# Nanobody mutations at the strands and loops of an SH2 domain-containing protein

The site on this target, an SH2 domain-containing protein from Euteleosteomorpha, posed a problem of mixed chemistry. A binder had to cover aromatic and aliphatic side chains while accommodating an arginine and the polar backbone of strands and loops. All structures and effects were computed, not measured by experiment.

Target sequence: MPNQQPWYHSNITRSKAEDLLSKAARDGSFLIRDSESIQGAYALCVLYQKCVYTYRILPSEHMKLSVQASEGVPIRFFSVLPELVDAYYNPNMGLVTHLQYSVQR

Starting nanobody (VHH): QVQLVESGGGLVQAGGSLRLSCAASGSVSILDDMGWYRQAPGKQRELVAAILGLSFKQYADSVKGRFTISRDNAKNTVYLQMNSLKPGDTAVYYCNLKRVFANYEDEYWGQGTQVTVSS

This is the structural model for those sequences.
């Protein structure tokens, strides 16, 4: 359950997420929140050079999750959010920077 | 840098069917959101159906069960199968493509195709 993960913030707004990440102030600080507009989707929010980058995590067929990263990056599917987060700790996965510091609830 | 060409509109009797097509050309990706909006005279443009990213589908409540959106990724073409058409479905139907990439969002529209459902 994503609710048991310290980086998961189930009911915060985009604005609150950006505030939390700005206060953390370190590149690679991240959190995941629920999408405000798409039920069953999440937003991966990553701080880089004082800007918050927000990536959609969309459900796909068979309950898999994928990140809408950059163009030309192969699409990866994950069964659960912790698996996704673990993969994106690696650099060069198509995010503006790899995940480094979880911003805990 | 993206062009959208719609086809398949026309006049049809209530209860009939139409299939709209929208071919995207230029700098397109299978991760782009594609879909259909419609605008009746005197009304605001409204979402009809969309595919977000690879496969997540949305439908307006008024068309659920009657309309089906699909996409042929090899052709960068989205389709709207419209069944059990009603006079209230009469509108100009616009194809839409949104490129969503981190904090970047770009949006493209077709010129629209008229659908007229006679009673």
């Amino acid at each position: 359950m994503p609710n048991q993960q310290p980086w998961y913030h189930s009911n915060i707004t985009r604005s609150k997420a950006e505030d939390l990440l700005s206060k953390a102030a370190r590149d690679g600080s991240f959190l995941i929140r629920d999408s405000e507009s798409i039920q069953g989707a999440y937003a991966l929010c990553v701080l880089y050079q004082k800007c918050v980058y927000t990536y959609r995590i969309l459900p796909s067929e068979h309950m898999k999750l994928s990140v809408q990263a950059s163009e030309g990056v192969p699409i990866r599917f994950f069964s659960v959010l912790p698996e996704l987060v673990d993969a994106y700790y690696n650099p060069n996965m198509g995010l503006v920077t790899h995940l480094q510091y979880s911003v805990q609830r | 840098q993206v062009q959208l060409v719609e086809s398949g509109g026309g006049l049809v009797q209530a209860g009939g069917s139409l299939r709209l097509s929208c071919a995207a050309s230029g700098s397109v990706s299978i991760l782009d959101d594609m879909g259909w909006y419609r605008q009746a005279p005197g009304k605001q443009r409204e979402l009809v159906a969309a595919i977000l990213g690879l496969s997540f589908k949305q439908y307006a409540d008024s068309v659920k069960g009657r309309f089906t959106i699909s996409r042929d990724n090899a052709k960068n073409t989205v389709y709207l199968q419209m069944n059990s058409l009603k006079p209230g479905d009469t509108a100009v139907y616009y194809c839409n493509l949104k490129r969503v990439f981190a904090n970047y969002e770009d949006e493209y529209w077709g010129q629209g195709t008229q659908v007229t459902v006679s009673s």

Numbering is sequential along each chain rather than by an antibody scheme. Residues belong to the binder unless marked as the target's.

Initially, D33 in CDR1 formed a salt bridge with target R56, and L31 lay against target Q68 and I75. In CDR2, L52 and F56 covered target I38, and L54 reached target I75 and F77. CDR3 residues V100 to N103 mainly followed the target strand from V52 to R56. Each step was made on, and compared with, the best design so far, called the template.

## Step 1: V100->D

V100->D pushed predicted binding downward. Valine in CDR3 had rested against target R56, whereas the aspartate variant could not be placed reliably. A carboxylate might seem suited to arginine, but R56 already had D33 as a partner, and valine's compact nonpolar surface probably fitted better.

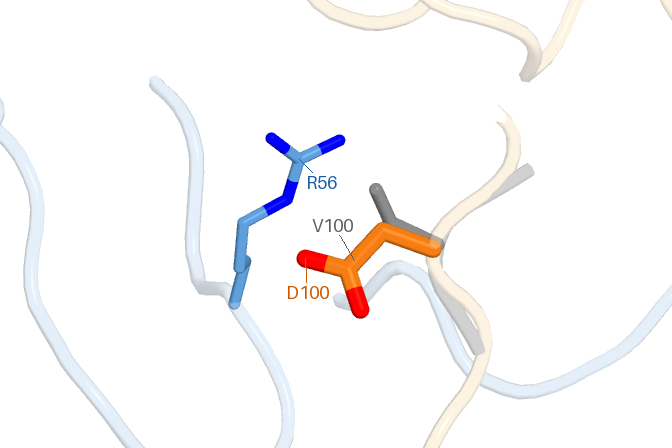
V100->D beside target R56, with the old side chain gray, the new one orange and target residues blue. Only one of the repeated predictions is pictured each time, with dashes for its possible hydrogen bonds; the text follows the consensus of the predictions, so the two can differ.

## Step 2: L52->R

Once L52->R was introduced, the predicted interaction stayed about the same. Arginine, like leucine, lay against target I38, presumably through its aliphatic stem, while L54 lost target F77. The template kept leucine.

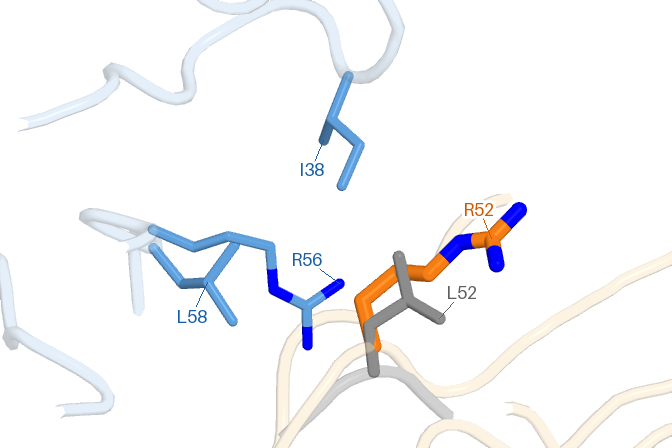
L52->R with target I38, R56 and L58.

## Step 3: R99->P

R99->P greatly destabilized the modelled complex. R99 in CDR3 had only grazed target E71, yet the variant had no dependable pose. So marginal a contact did not explain the loss; arginine may have supported the loop's shape.

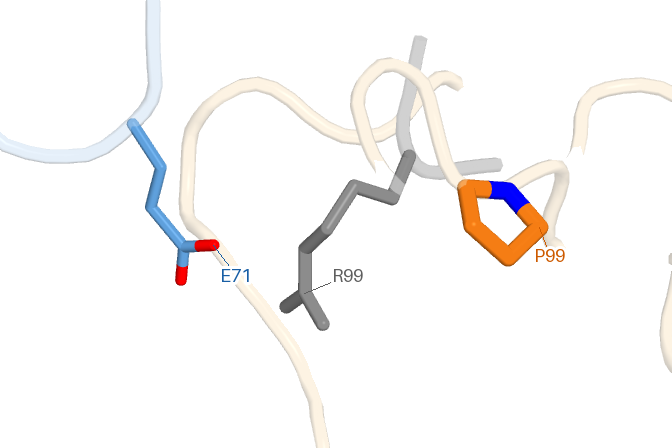
R99->P near target E71.

## Step 4: I30->P and D33->E

The I30->P, D33->E variant was predicted to bind far worse. I30 had brushed target I75 and D33 had paired with target R56, but no convincing arrangement remained. Proline could have distorted CDR1, or the longer glutamate could have misplaced the charge; the effects were not separated.

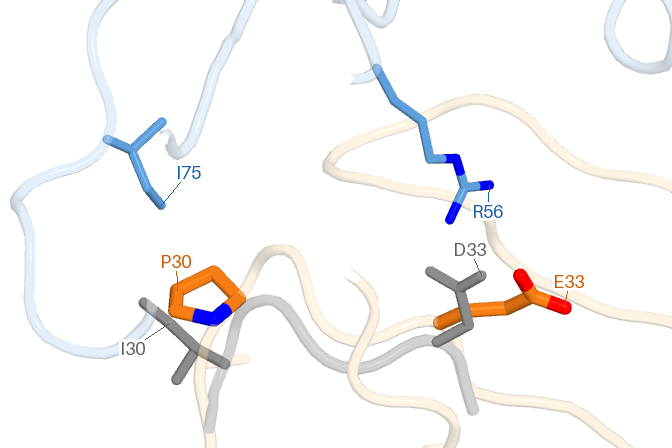
I30->P and D33->E with target R56 and I75.

## Step 5: G53->N

G53->N pushed predicted binding sharply upward and entered the template. Glycine in CDR2 had scarcely met target R56, L58 and Q68. Asparagine fitted against target Q68 and A69 and hydrogen-bonded to the A69 backbone, suggesting that its amide anchored this target loop.

The pose shifted. L31 exchanged target I75 for A69 and S70, the backbone hydrogen bond to target Q68 passed from L31 to V100, and L54 left target F77.

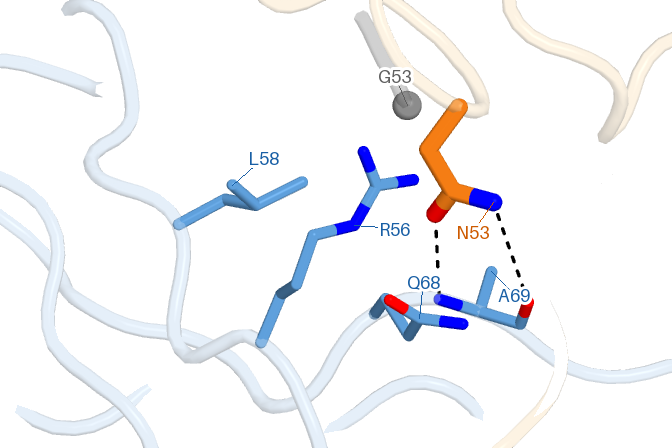
G53->N with target R56, L58, Q68 and A69.

## Step 6: D33->Y

Once D33->Y was introduced, the predicted interaction weakened greatly. The salt bridge to target R56 was no longer possible, and no reliable pose emerged. A bulky, neutral ring apparently could not replace the short carboxylate.

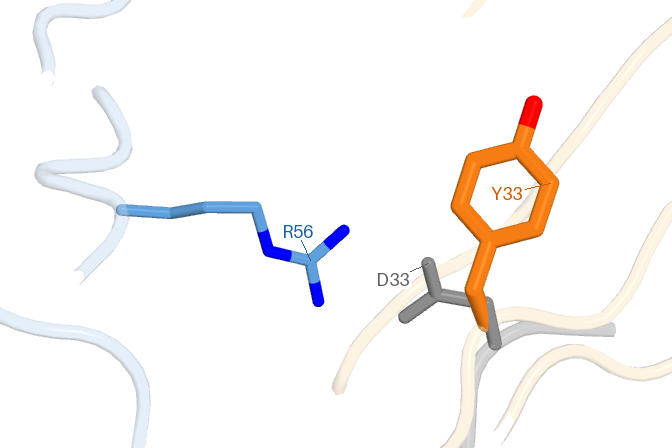
D33->Y beside target R56, with the variant laid onto the earlier design's pose.

## Step 7: N53->M

N53->M strongly destabilized the modelled complex. Methionine gave up asparagine's contacts with target Q68 and A69 and lay instead against target R56, L58, S66, V67 and I75. As the pose moved, L31 returned to target I75 and A102 lost its backbone hydrogen bond with target T54. Broader packing seemingly did not compensate for the missing polar anchor.

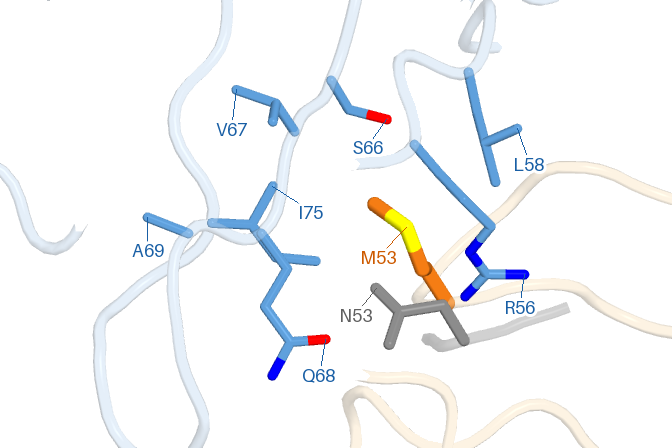
N53->M with target R56, L58, S66, V67, Q68, A69 and I75.

## Step 8: V100->F and A102->W

The V100->F, A102->W variant was expected to bind much worse. F100 still met target R56 but lost the backbone hydrogen bond to target Q68. W102 kept target Y53 and the backbone bond with T54 but lost Y55, and N103 came off target Y53. Either ring may have crowded CDR3 against the strand.

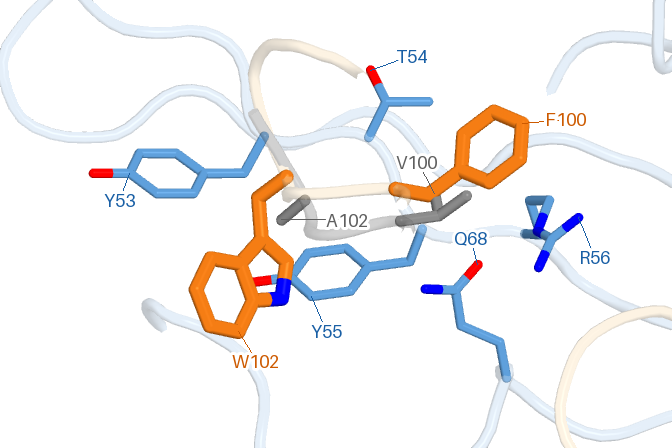
V100->F and A102->W with target Y53, T54, Y55, R56 and Q68.

## Step 9: L31->H

L31->H pushed predicted binding steeply downward. Leucine had covered target A69, S70 and E71; histidine met target A69 and I75 and bonded through its backbone to Q68. In the shifted pose, D33 also bonded to target Q68, but N53 lost target A69 and V100 lost its Q68 bond. The new polar contacts appeared to displace more valuable ones.

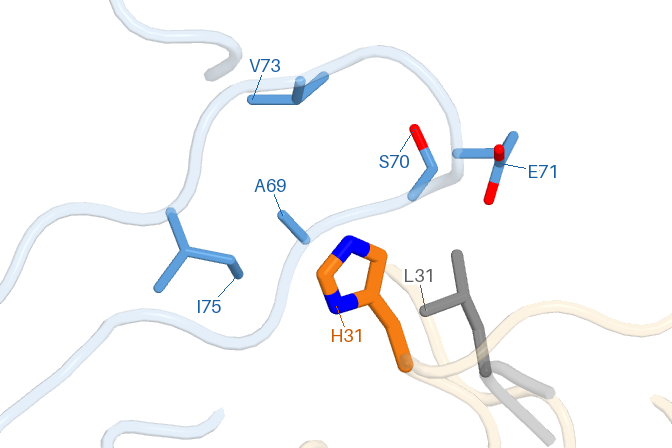
L31->H with target A69, S70, E71, V73 and I75.

## Step 10: L54->A and A102->G

Once L54->A and A102->G were introduced, the predicted interaction weakened markedly. Leucine had covered target A69 and I75, whereas alanine made no lasting contact. G102 only skimmed the target, without alanine's packing on target Y53 and Y55 or its backbone bond with T54. The pose shifted, taking L52 off target I38. Lost nonpolar surface and added flexibility were both plausible causes.

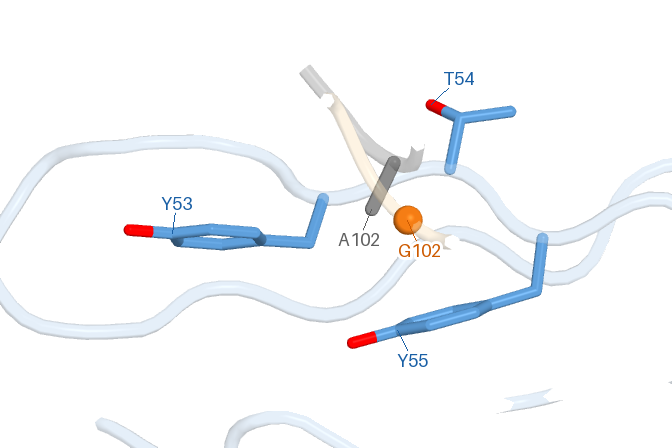
A102->G with target Y53, T54 and Y55.

## Step 11: L31->A and L52->I

Together, L31->A and L52->I greatly destabilized the modelled complex. Position 31 went from covering target A69, S70 and E71 to grazing A69. I52 met target L58 instead of I38, and N53 also gained L58. Both leucines' contacts were thus lost, and neither mutation could be singled out.

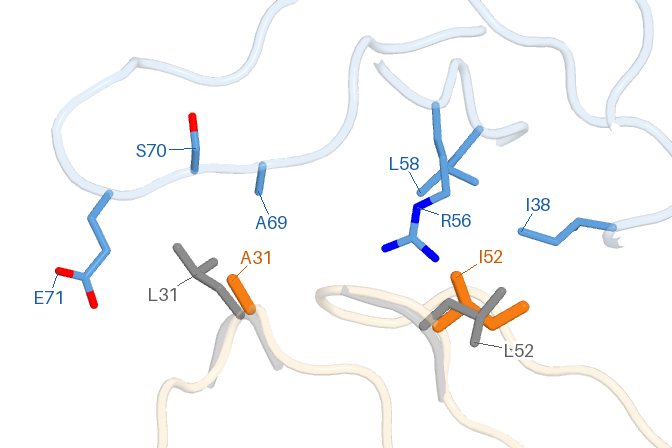
L31->A and L52->I with target I38, R56, L58, A69, S70 and E71.

## Step 12: V100->W

The V100->W variant was predicted to bind far worse. Valine had combined packing on target R56 with a backbone bond to target Q68; tryptophan yielded no trustworthy pose. The indole was probably hard to accommodate while preserving that geometry.

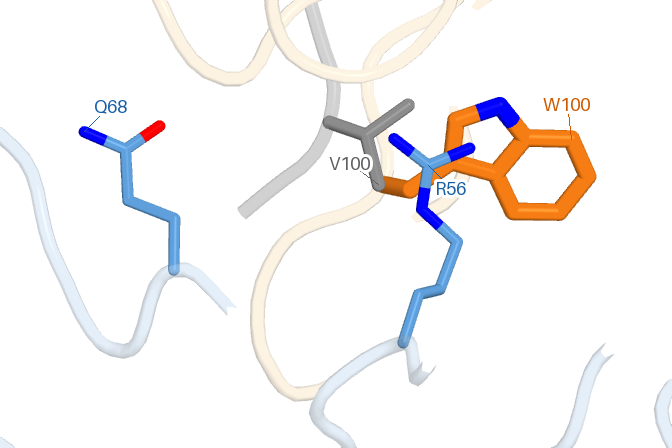
V100->W with target R56 and Q68.

## Step 13: N53->T and F101->W

N53->T with F101->W pushed predicted binding far downward. N53 had bonded to the target A69 backbone, while F101 had only brushed target T54. The variant could not be positioned with confidence. Threonine may have been too short for that bond, although the larger ring could also have interfered.

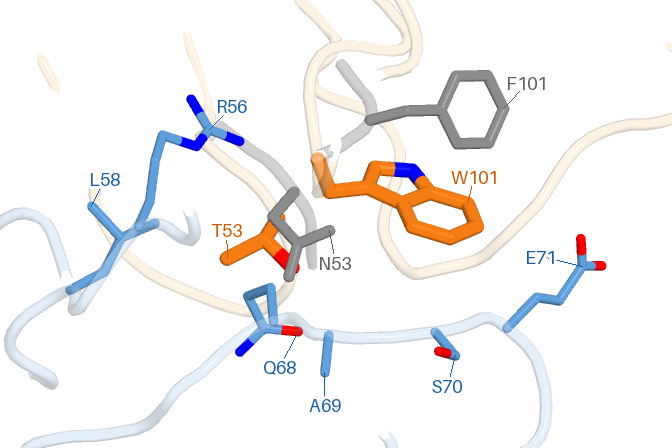
N53->T and F101->W with target R56, L58, Q68, A69, S70 and E71.

## Step 14: A102->P

Once A102->P was introduced, the predicted interaction strengthened, and the mutation was carried forward. Proline retained alanine's contacts with target Y53 and Y55 and the backbone bond with target T54, which, lacking an amide hydrogen, it could only accept. Unchanged contacts did not explain the gain, but the ring may have held CDR3 in a suitable shape.

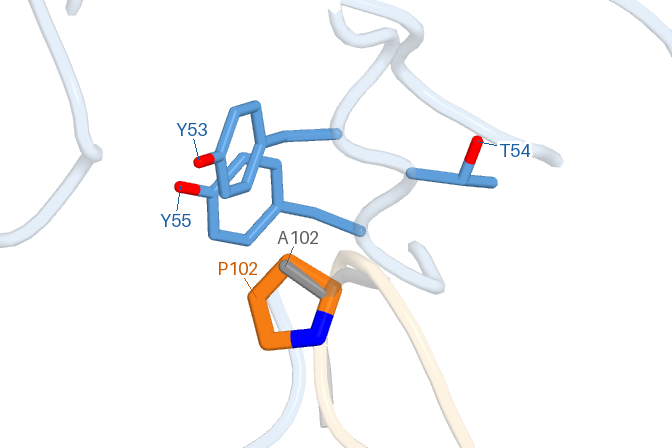
A102->P with target Y53, T54 and Y55.

## Step 15: R99->K

R99->K severely destabilized the modelled complex. Arginine had no persistent target contact, yet lysine left no reliable pose. Positive charge alone was therefore insufficient, hinting at a role for the guanidinium group within the nanobody.

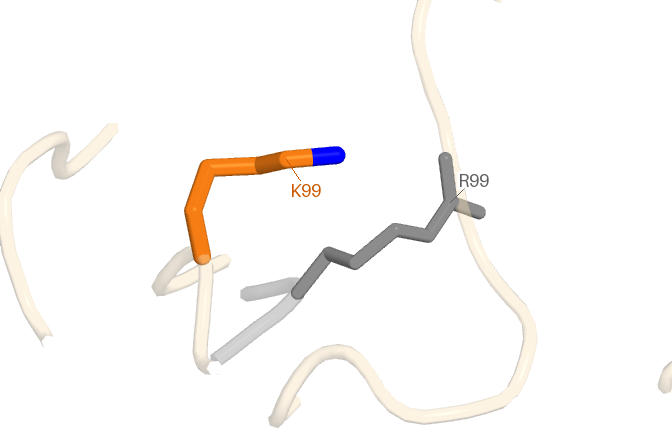
R99->K, with no target residue close enough to be drawn.

## Step 16: D33->Y and V100->I

The D33->Y, V100->I variant was expected to bind much worse. Both original residues had engaged target R56, and no credible pose survived their replacement. Since D33->Y alone had behaved similarly on an earlier template, little could be learned about isoleucine.

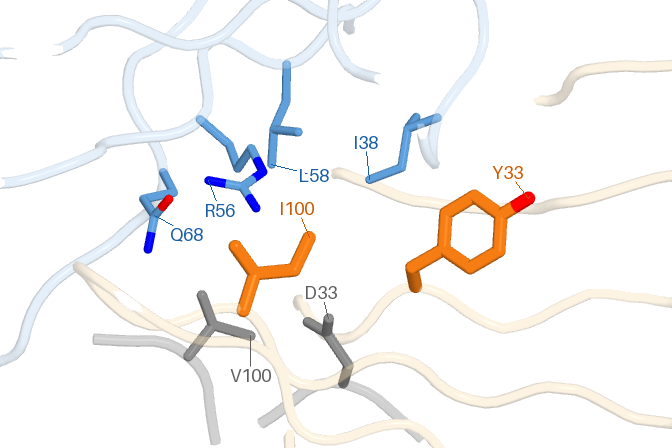
D33->Y and V100->I with target I38, R56, L58 and Q68.

## Step 17: V100->W and F101->Y

V100->W with F101->Y pushed predicted binding downward. W100 stayed against target R56 but lacked valine's backbone bond to target Q68, while Y101, like phenylalanine, just grazed target T54. N53 gained target L58 and L54 lost target I75. The setback was milder than in step 12, but either Y101 or the template's P102 could have accounted for that.

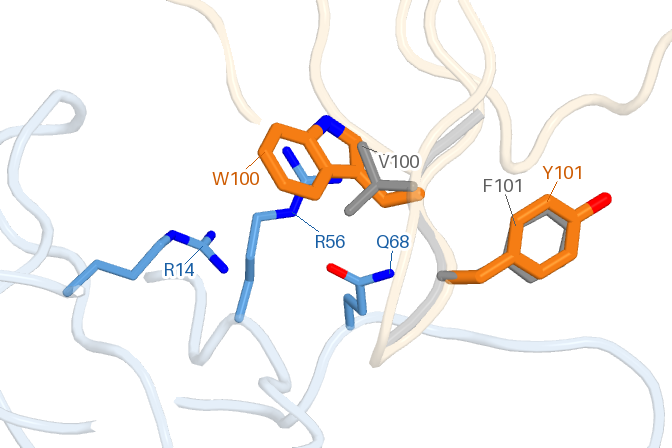
V100->W and F101->Y with target R14, R56 and Q68.

## Step 18: N103->T and D106->E

Once N103->T and D106->E were introduced, the predicted interaction strengthened, and both joined the template. T103 lay against target Y53 as asparagine had, and neither acid at CDR3 position 106 steadily touched the target. N53 gained target L58 and L54 lost target I75. Threonine's branched side chain may have suited the strand, but the contacts neither explained the gain nor assigned it to one mutation.

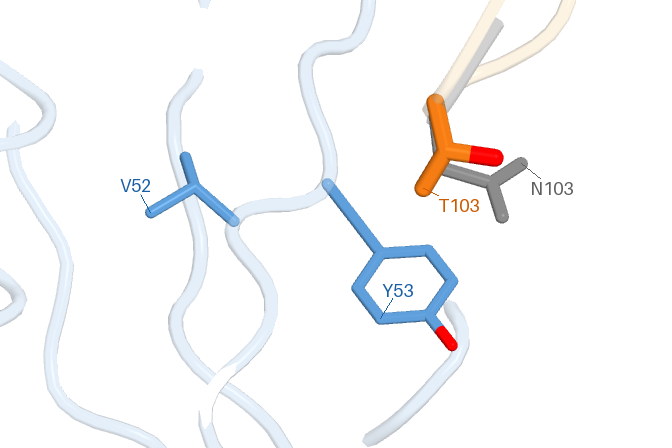
N103->T with target V52 and Y53.

## Step 19: N53->Q

N53->Q left the modelled complex about as stable as before. Glutamine preserved the contacts with target Q68 and A69, including the bond to the A69 backbone. Target L58 passed from position 53 to L52, and L54 lost target A69. Either amide apparently served, and the template kept asparagine.

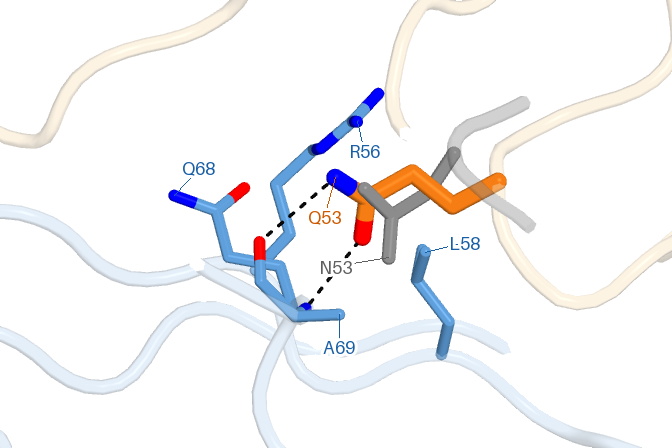
N53->Q with target R56, L58, Q68 and A69.

## The resulting design

The best design came from step 18 and carried G53->N, A102->P, N103->T and D106->E. It had a confidently modelled interface and was predicted to bind far better than the starting nanobody.

Final sequence: QVQLVESGGGLVQAGGSLRLSCAASGSVSILDDMGWYRQAPGKQRELVAAILNLSFKQYADSVKGRFTISRDNAKNTVYLQMNSLKPGDTAVYYCNLKRVFPTYEEEYWGQGTQVTVSS

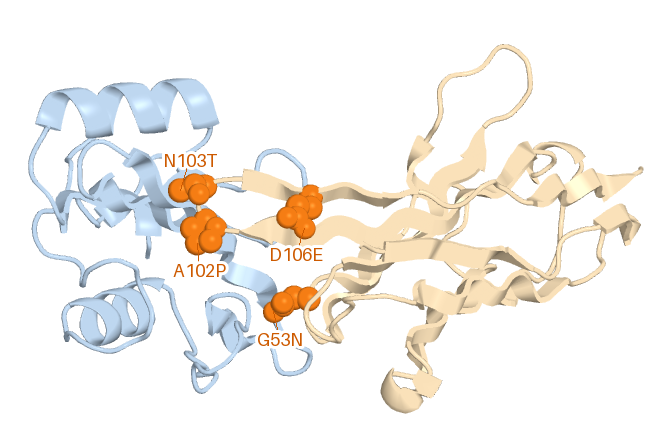
The whole final complex, with the target pale blue, the binder pale orange and side chains differing from the start as orange spheres.

## What the predictions favored

At target R56, the predictions favored the short carboxylate of D33 and the compact nonpolar side chain of V100, whose backbone also bonded to target Q68. The target loop from Q68 to E71 called for an amide at position 53, asparagine or glutamine, to reach the A69 backbone, with leucines at 31 and 54 alongside.

Against target Y53 and Y55, a small, rigid proline was preferred at 102, followed by T103, which was tested only together with E106. L52 and F56 covered target I38, and arginine was tolerated at 52. F56 also met target P59, and Q58 bonded to the target S37 backbone, though neither position was varied.

The predictions argued against tyrosine at 33, methionine at 53, histidine at 31, and aspartate or large rings at 100. Paired mutations that trimmed nonpolar side chains also fared poorly. R99 was best left in place, despite having almost no contact with the target.